# Editing an antibody against a BFD-like [2Fe-2S]-binding domain

The target is a BFD-like [2Fe-2S]-binding domain-containing protein from Campylobacterales.

Target sequence: MTVCICQNVTLDDIADLIEKYGNDPEVIKEKADIGKGCGECLETSCDSVDLPWPYAMANAQAMLKQR

Starting antibody Fv, numbered sequentially along each chain: VH: EVQLVESGGGLVQPGGSLRLSCAASGFIFDKYAMDWVRQAPGKGLEWVADVQVKKLIMIYNQRFKGRFTLSVDRSKNTLYLQMNSLRAEDTAVYYCARIHRRSRPFEYWGQGTLVTVSS VL: DIQMTQSPSSLSASVGDRVTITCKASQDISDDLAWYQQKPGKAPKLLIYSASNLQTGVPSRFSGSGSGTDFTLTISSLQPEDFATYYCQQTYMFPYTFGQGTKVEIK

The two are predicted to dock like this:
């Protein structure tokens, strides 16, 4: 599930970062370089990705509960 | 002009169900996220749920323990909130709102619809 | 969940007064904070987004400041139409949460 095309970040990558650094959105955003390319993935309505950044943390936390 | 019109509120007994509607106009519906926010009489604001309309990504306030469900009819530009197993504490005015795509505050609000849960 | 605490819960003021309302977040929320005005029987109205940005159509007597955990809404010269309840809200992470409100009344 793609979160950021410009930085090649997936939902699994976000989940892995949360396990390592905690669930603070700004910390994870910085570790994954979210928004440093075109910035479109920061919008709720980004069409280029499966899961825009505003929804990534909650969905990654839900994924971690399944692991 | 952006307009949001809620309907479907009313009086319902505890344990009952109710479906709220939010009719949207004046913008391209599936380019936004939409939310429900409620306010009990004389109380503050409480966020209920968010849906990204095009992708159908839904986030719920876990306080409601799965009793509330969002749905969308894109052909009617309408957001729904299905409320089940209603309790007295669910009595509130329910607002729909359009979220700003980047900074995410509630830019536009409907006037709300009152739900009263009472015997 | 991020708890938002407003101070004061209510205040009385006269037309022309400078009014200050504070909002404190239970953790750092960057500048992801909004302020709303609500009059009785009406929906909330967005005043400030991203802590300090004035929403279109909102009078310039309203201003917001702060980042991290401590935020302030200021009304530089209170007008008759400003008597209302004010709410802060964080947009940093789900679930979105609001302060308990501050009621501004006529003295």
């Amino acid at each position: 599930m793609t979160v950021c095309i410009c930085q090649n970040v997936t939902l699994d990558d976000i989940a892995d970062l949360i396990e390592k650094y905690g669930n603070d959105p700004e910390v994870i955003k910085e570790k994954a370089d979210i928004g440093k390319g075109c910035g479109e993935c920061l919008e709720t309505s980004c069409d280029s990705v499966d899961l825009p950044w505003p929804y990534a943390m909650a969905n990654a936390q839900a994924m971690l509960k399944q692991r | 002009e952006v307009q949001l019109v809620e309907s479907g509120g009313g009086l319902v007994q505890p344990g009952g169900s109710l479906r709220l509607s939010c009719a949207a106009s004046g913008f391209i519906f599936d380019k936004y996220a939409m939310d429900w926010v409620r306010q009990a009489p004389g109380k503050g604001l409480e966020w209920v749920a968010d849906v990204q309309v095009k992708k159908l990504i839904m986030i719920y306030n876990q306080r409601f323990k799965g009793r509330f469900t969002l749905s969308v009819d894109r052909s009617k530009n309408t957001l729904y909130l299905q409320m089940n197993s209603l309790r007295a504490e669910d009595t509130a005015v329910y607002y729909c709102a359009r979220i700003h795509r980047r900074s995410r505050p509630f830019e536009y609000w409907g006037q709300g619809t009152l739900v009263t849960v009472s015997s | 969940d991020i708890q938002m605490t407003q101070s004061p819960s209510s205040l009385s003021a006269s037309v022309g007064d400078r009014v200050t309302i504070t909002c404190k977040a239970s953790q750092d929320i960057s500048d992801d904070l909004a302020w709303y005005q609500q009059k009785p029987g009406k929906a909330p109205k967005l005043l400030i987004y991203s802590a300090s940005n004035l929403q279109t159509g909102v009078p310039s007597r309203f201003s917001g400041s702060g980042s991290g955990t401590d935020f302030t809404l200021t009304i530089s010269s209170l007008q008759p139409e400003d008597f209302a309840t004010y709410y802060c809200q964080q947009t940093y992470m789900f679930p979105y949460t609001f302060g308990q409100g501050t009621k501004v009344e006529i003295k």

All structures and binding effects here come from computation, not from experiments at the bench.

## Trial 1: heavy I99→A + light Y92→N

The predicted consequence of heavy I99→A + light Y92→N is a gain in binding. Light Y92 lies across target D24, P25 and E26, hydrogen-bonding to D24 and the E26 backbone. The smaller asparagine gives up D24 but still touches P25 and hydrogen-bonds to E26. Heavy 99 makes no steady target contact in either form. Elsewhere, heavy I59 reaches target A58, and heavy Q52 loses a hydrogen bond to the target T44 backbone. Neither substitution can claim the credit alone, and both enter the current lead.

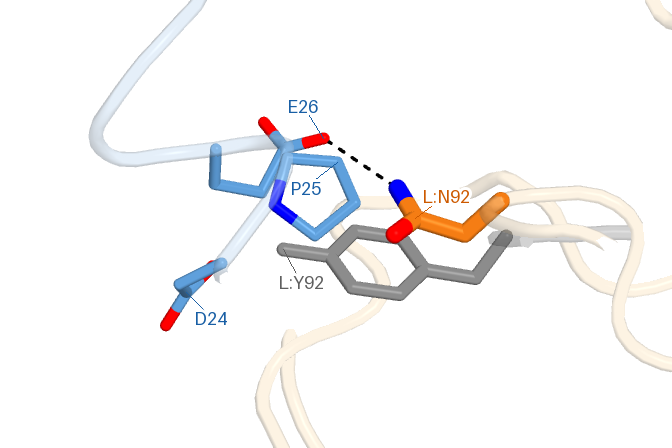
Light Y92→N beside target D24, P25 and E26, with the old side chain gray, the new one orange and the target's residues blue. Throughout, dashed lines are the polar contacts of just the one model drawn; the text counts only contacts that most of the models share.

## Trial 2: heavy R101→P

The modelled interaction of the heavy R101→P variant gains strength over the current lead. In CDR-H3, the arginine forms a salt bridge with target E43 and a hydrogen bond with S45. Proline drops both but keeps the backbone-to-backbone hydrogen bond with target T44, while light D28 comes against target E26. Proline restricts backbone motion, so it may hold the loop in a shape that suits T44. It is carried forward.

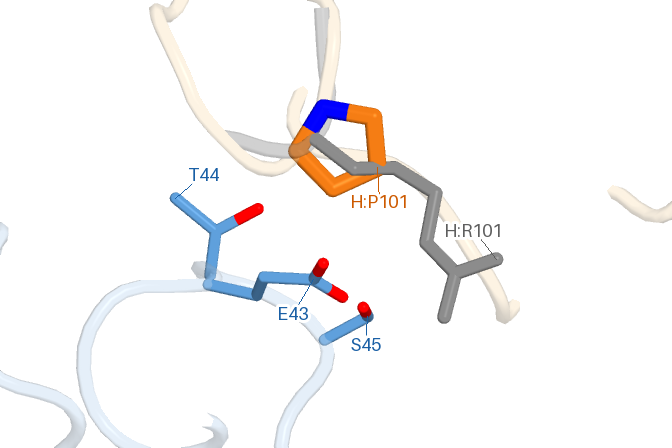
Heavy R101→P with target E43, T44 and S45.

## Trial 3: heavy K55→R + heavy P101→S

With heavy K55→R + P101→S, the antibody is predicted to bind far less readily. Heavy K55, in CDR-H2, hydrogen-bonds to the backbone of target C46 and V49 and rests against P52. Arginine keeps V49 but shifts to D47 and D50. Heavy S101 retains the backbone bond to target T44, though serine is more flexible than proline. A poorer fit at 55, a looser loop or both could be responsible. The current lead stays.

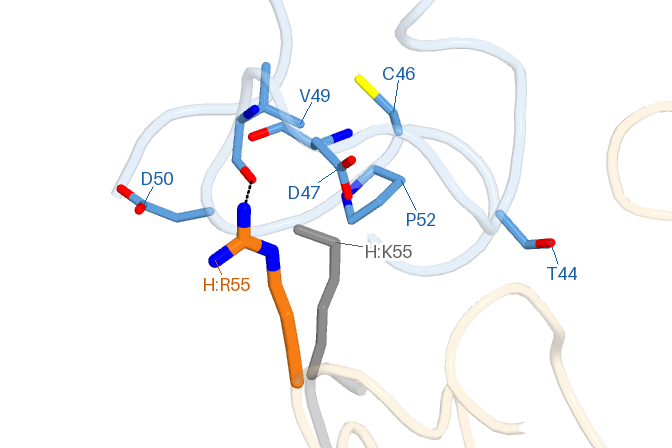
Heavy K55→R near target C46, D47, V49, D50 and P52.

## Trial 4: heavy K55→Q + heavy R102→F

Next comes heavy K55→Q + R102→F, which badly hurts predicted binding. In the current lead, heavy K55 bonds to the target's loop backbone, while heavy R102 lies against target L42 and E43, forms a salt bridge with E43 and hydrogen-bonds to the G39 backbone. The variant cannot be placed reliably, so its contacts are unknown. Removing two positive charges facing an acidic surface is a plausible cause, and the pair is dropped.

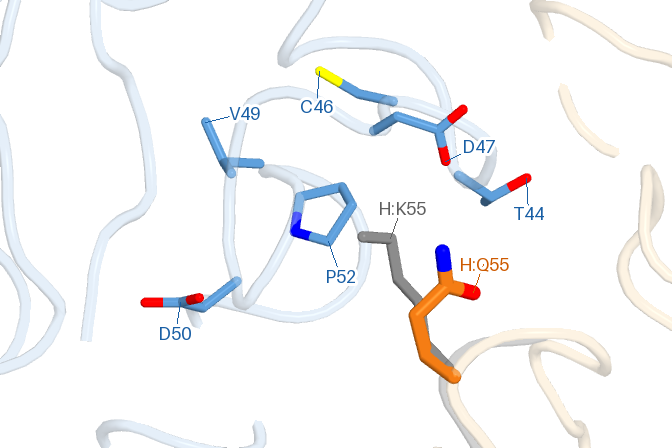
Heavy K55→Q, with the variant laid onto the earlier design's pose, near target C46, V49 and P52.

## Trial 5: heavy D50→V

The computed grip of the heavy D50→V variant loosens sharply. Heavy D50, in CDR-H2, touches target Y55 and hydrogen-bonds to it. Valine's side chain cannot form that bond, and no dependable binding arrangement emerges. Since this is the only change, it suggests that Y55 needs a polar partner here. The aspartate stays.

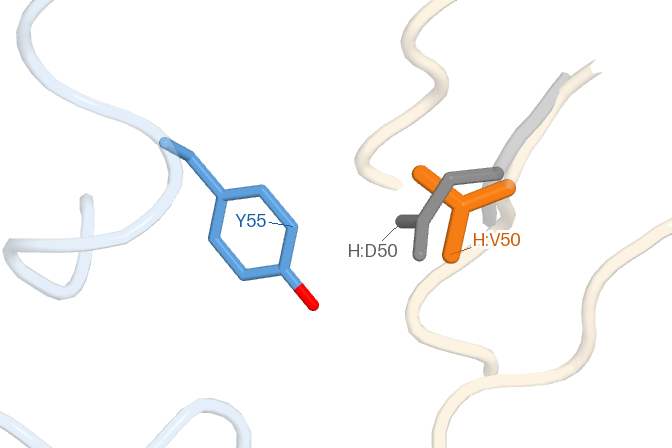
Heavy D50→V beside target Y55.

## Trial 6: heavy R104→K + light N92→Y

For heavy R104→K + light N92→Y, predicted binding deteriorates. Heavy R104 rests against target T44 and P54, whereas lysine, lacking arginine's broad, flat tip, only grazes P54. The restored light Y92 regains its contacts with target D24, P25 and E26, but light D28 and S30 lose touch with E26. Either substitution could account for the decline, and neither is kept.

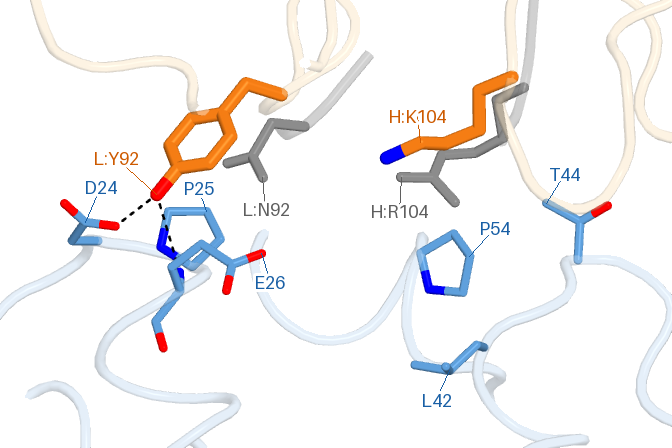
Light N92→Y and heavy R104→K with target D24, P25, E26, T44 and P54.

## Trial 7: heavy Q52→L + light M93→E

Heavy Q52→L + light M93→E brings a large predicted loss in binding. Heavy L52 keeps glutamine's contacts with target T44 and Y55 and adds P52. Light E93 touches target P25, as methionine does. Elsewhere, heavy R104 loses target T44 and light D28 loses target E26. These modest shifts do not explain so large a drop. The current lead is unchanged.

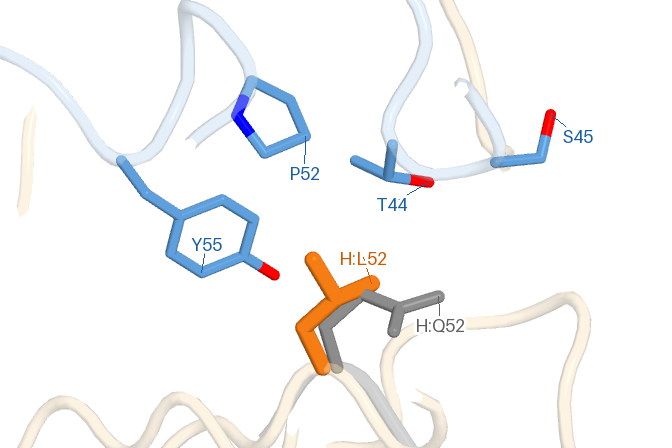
Heavy Q52→L among target T44, S45, P52 and Y55.

## Trial 8: heavy R102→Y + heavy R104→D

The modelled interaction of the heavy R102→Y + R104→D variant is much weaker than the current lead's. Tyrosine at 102 merely brushes target E43, giving up the salt bridge and the contacts with G39 and L42. Aspartate at 104 hydrogen-bonds to target T44, but leaves P54 and sits against the negatively charged E43. Heavy K55 also loses target C46 and P52. Trading two positive charges for a neutral ring and an acid probably suits this surface poorly, so both arginines remain.

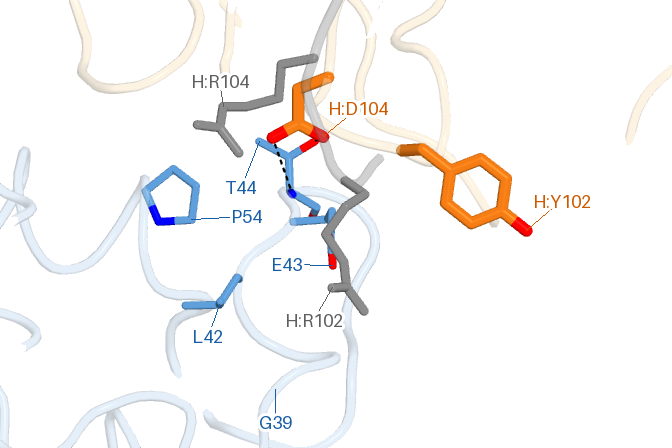
Heavy R102→Y and R104→D near target L42, E43, T44 and P54.

## Trial 9: heavy I57→Y + light S30→L

Carrying heavy I57→Y + light S30→L, the antibody is expected to bind much less readily. Heavy I57 makes hydrophobic contact with target L51 and Y55, and light S30 sits against target E26. The variant has no trustworthy placement on the target. Tyrosine may crowd the first site, or leucine may be a poor neighbour for the charged second one. Both are set aside.

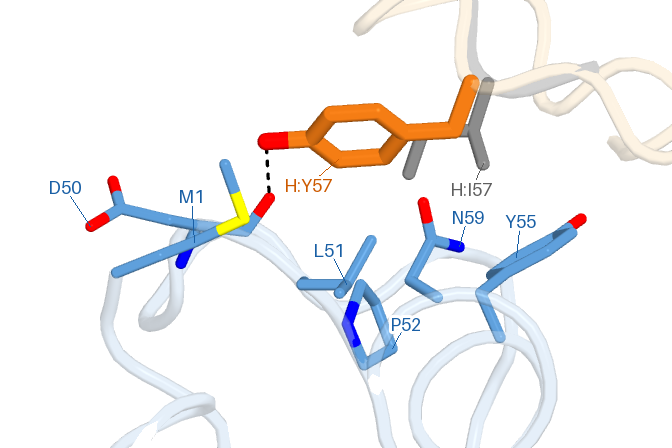
Heavy I57→Y near target L51, P52 and Y55.

## Trial 10: heavy D50→Q

Consider heavy D50→Q. It severely harms predicted binding. Aspartate's hydrogen bond to target Y55 is again at stake, and as with valine, the complex cannot be modelled with confidence. Glutamine can form hydrogen bonds, but it is longer and uncharged, so polarity alone appears insufficient. Heavy D50 is retained.

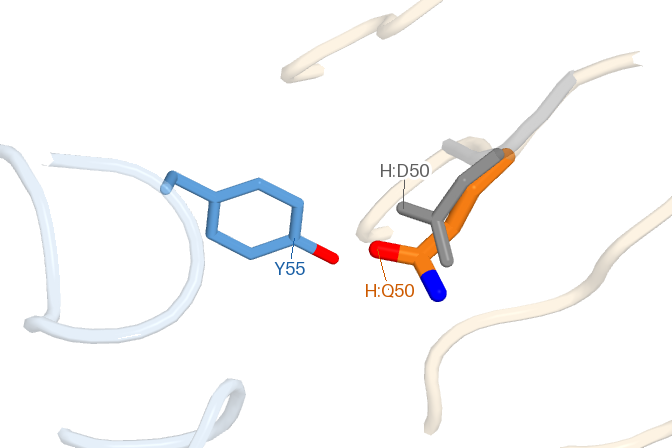
Heavy D50→Q, with the variant laid onto the earlier design's pose, beside target Y55.

## Trial 11: heavy D50→E

The predicted grip of the heavy D50→E variant loosens, though less than with valine or glutamine. Glutamate still touches target Y55 and hydrogen-bonds to it, while light D28 slips away from target E26. Together, the substitutions at heavy 50 suggest that Y55 favors a carboxylate, and that aspartate's shorter reach fits best. The current lead stands.

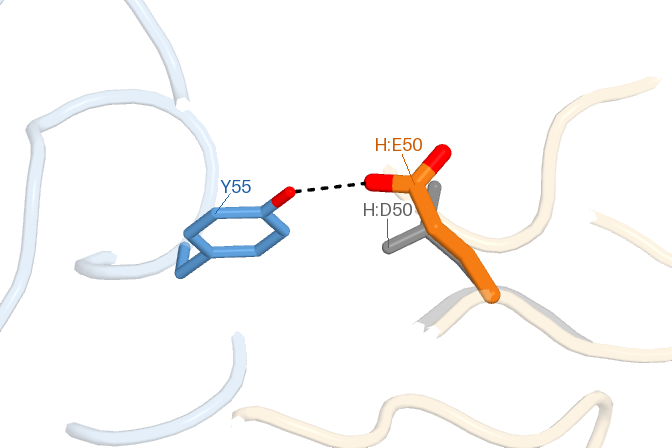
Heavy D50→E beside target Y55.

## Trial 12: light D28→N + light M93→D

For light D28→N + M93→D, predicted binding improves. Light D28, in CDR-L1, puts a negative charge close to target E26. Asparagine keeps the contact with a similar shape and no charge, which plausibly relieves repulsion. Light D93 touches target P25 just as methionine and glutamate do, so the contacts reveal no advantage there. Their separate effects are unknown, and both join the current lead.

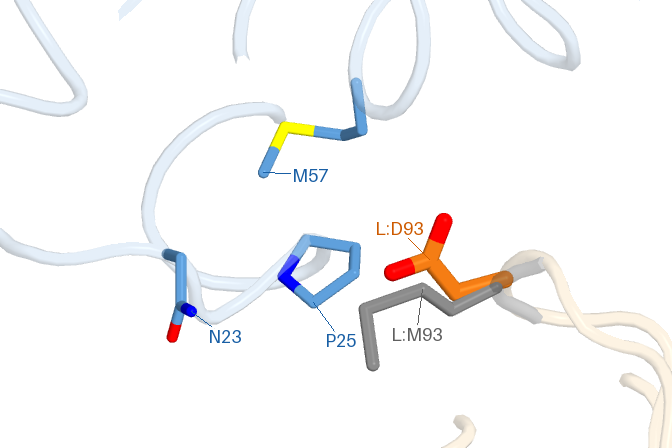
Light M93→D near target N23, P25 and M57.

## Trial 13: heavy R104→Y + heavy P105→A

Heavy R104→Y + P105→A yields a predicted gain in binding. Tyrosine keeps arginine's contacts with target T44 and P54 and adds a hydrogen bond to the L42 backbone. Heavy 105 has no steady target contact before or after, though removing proline may let the loop adjust. The gain comes even as heavy R102 loses its salt bridge with target E43 and heavy P101 leaves target S45. A flat ring with a polar tip may suit this patch, but the credit belongs to the pair, and both are kept.

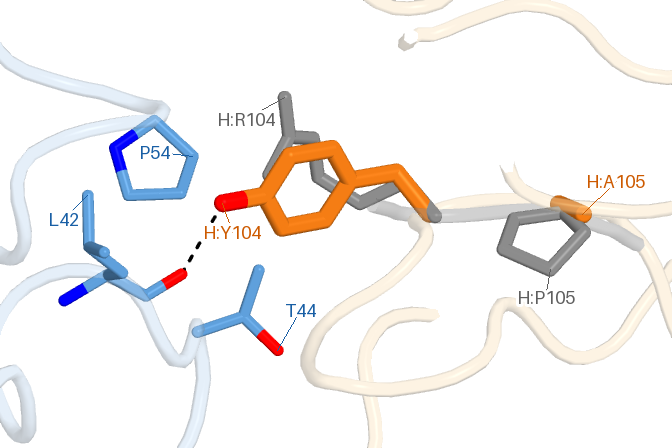
Heavy R104→Y and P105→A with target L42, T44 and P54.

## Trial 14: heavy Q52→L + heavy K55→R

The computed interaction of the heavy Q52→L + K55→R variant falls far below the current lead's. Leucine again adds target P52 to its contacts with T44 and Y55. Arginine forms a salt bridge with target D50, but abandons P52 and lysine's hydrogen bonds to the C46 and V49 backbone. Heavy I57 loses target Y55, while heavy Y104 gains target W53. The new contacts apparently cannot make up for those lost. Each substitution has now featured in two large losses, though never alone, and neither is adopted.

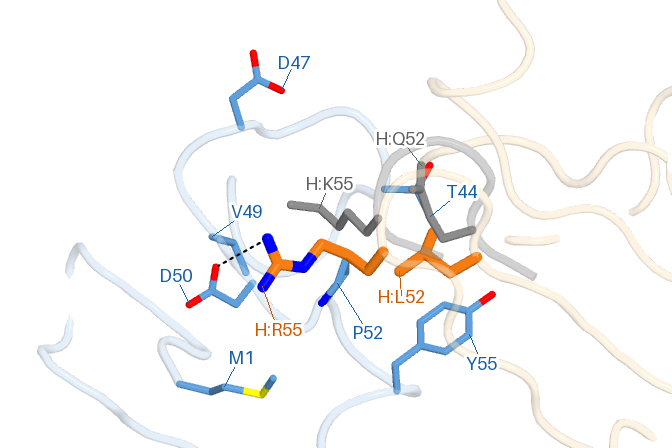
Heavy K55→R and Q52→L near target T44, V49, D50, P52 and Y55.

## Trial 15: heavy I59→V + light N92→S

With heavy I59→V + light N92→S, the antibody is predicted to bind less readily. Valine still touches target Y55 but no longer reaches A58. Serine loses asparagine's hydrogen bond to target E26 and only skims P25 and E26. Both side chains seem slightly too short for their sites, although either could drive the loss. The current lead keeps heavy I59 and light N92.

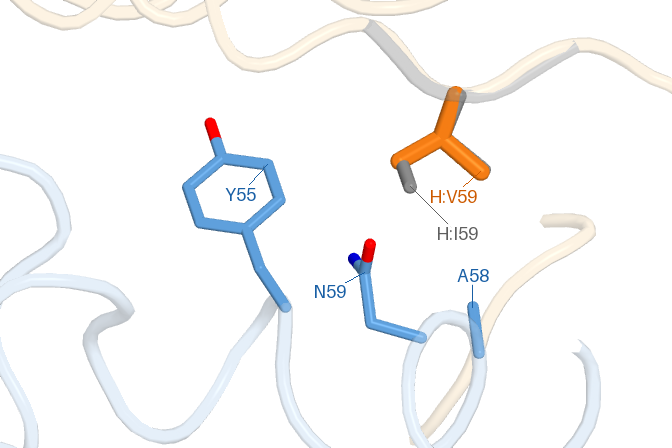
Heavy I59→V with target Y55, A58 and N59.

## Trial 16: heavy K31→Y + heavy P101→Q

Now take heavy K31→Y + P101→Q. It hurts predicted binding. Heavy 31, in CDR-H1, has only a glancing contact with target S45 as either residue. Heavy Q101 keeps the backbone bond with target T44, adds hydrogen bonds to T44 and S45 and touches E43, which heavy R102 loses. The extra bonds bring no net benefit, consistent with proline's rigidity mattering more, though heavy Y31 may also contribute. Neither is carried forward.

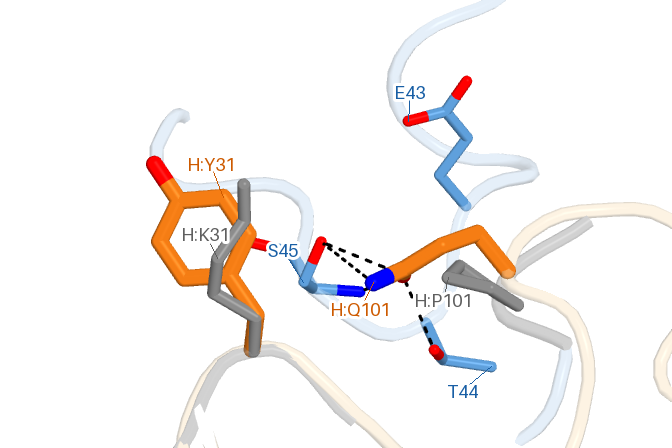
Heavy P101→Q and K31→Y near target E43, T44 and S45.

## Trial 17: heavy Y104→T + light S30→N

The modelled grip of the heavy Y104→T + light S30→N variant loosens greatly, and the antibody sits differently on the target. Heavy T104 touches target Y55 in place of tyrosine's L42, T44 and P54. Light 30 moves from a faint contact with target E26 to touching P25 and hydrogen-bonding to the N23 backbone. Losing the ring may remove a support, but these contacts could simply follow from the new orientation. The pair is discarded.

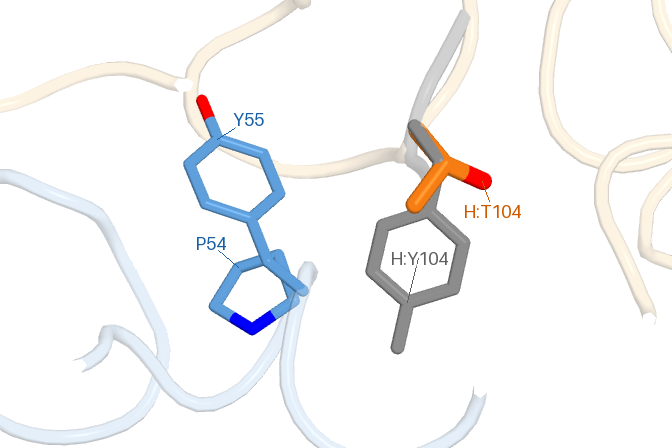
Heavy Y104→T, with the old binder laid onto the new pose, near target P54 and Y55.

## The overall best design

The best design comes from trial 13. It carries heavy I99→A + R101→P + R104→Y + P105→A and light D28→N + Y92→N + M93→D. It is predicted to bind far better than the starting antibody, with a confidently modelled interface.

Final sequence: VH: EVQLVESGGGLVQPGGSLRLSCAASGFIFDKYAMDWVRQAPGKGLEWVADVQVKKLIMIYNQRFKGRFTLSVDRSKNTLYLQMNSLRAEDTAVYYCARAHPRSYAFEYWGQGTLVTVSS VL: DIQMTQSPSSLSASVGDRVTITCKASQNISDDLAWYQQKPGKAPKLLIYSASNLQTGVPSRFSGSGSGTDFTLTISSLQPEDFATYYCQQTNDFPYTFGQGTKVEIK

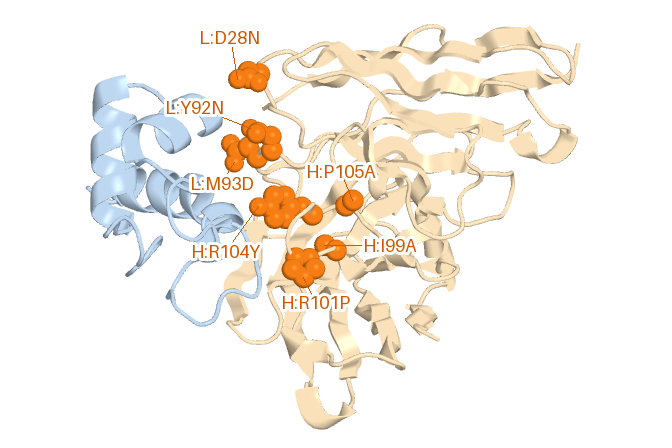
The whole final complex, with the target pale blue, the binder pale orange and the side chains that differ from the start as orange spheres.

## What this target wants from a binder

The predictions favor a close fit around target Y55. Aspartate at heavy 50 is the clearest preference, since every replacement tried lowers predicted binding. Heavy Q52, I57 and I59 and light F94 complete the surroundings, with the isoleucines also covering target L51 and A58.

Along the target's acidic loop, the favored design keeps heavy K54 for a salt bridge with D47, K55 for the C46 and V49 backbone, and R102 against L42 and E43. Proline is favored at heavy 101, where the backbone bonds to target T44. At heavy 104, a large, flat side chain spanning target T44 and P54 appears to fit, with tyrosine also bonding to L42. Beside target E26, the predictions favor neutral asparagines at light 28 and 92, although light D32 remains nearby with a like charge.

The predictions argue against replacing heavy D50 or K55, stripping positive charge from heavy 102, or putting a short side chain at heavy 104. Apart from those at heavy 50 and 101, these preferences rest on paired substitutions or modelled contacts alone and are less certain. Extra contacts are not enough in themselves, as several variants add hydrogen bonds or a salt bridge and still lose predicted binding.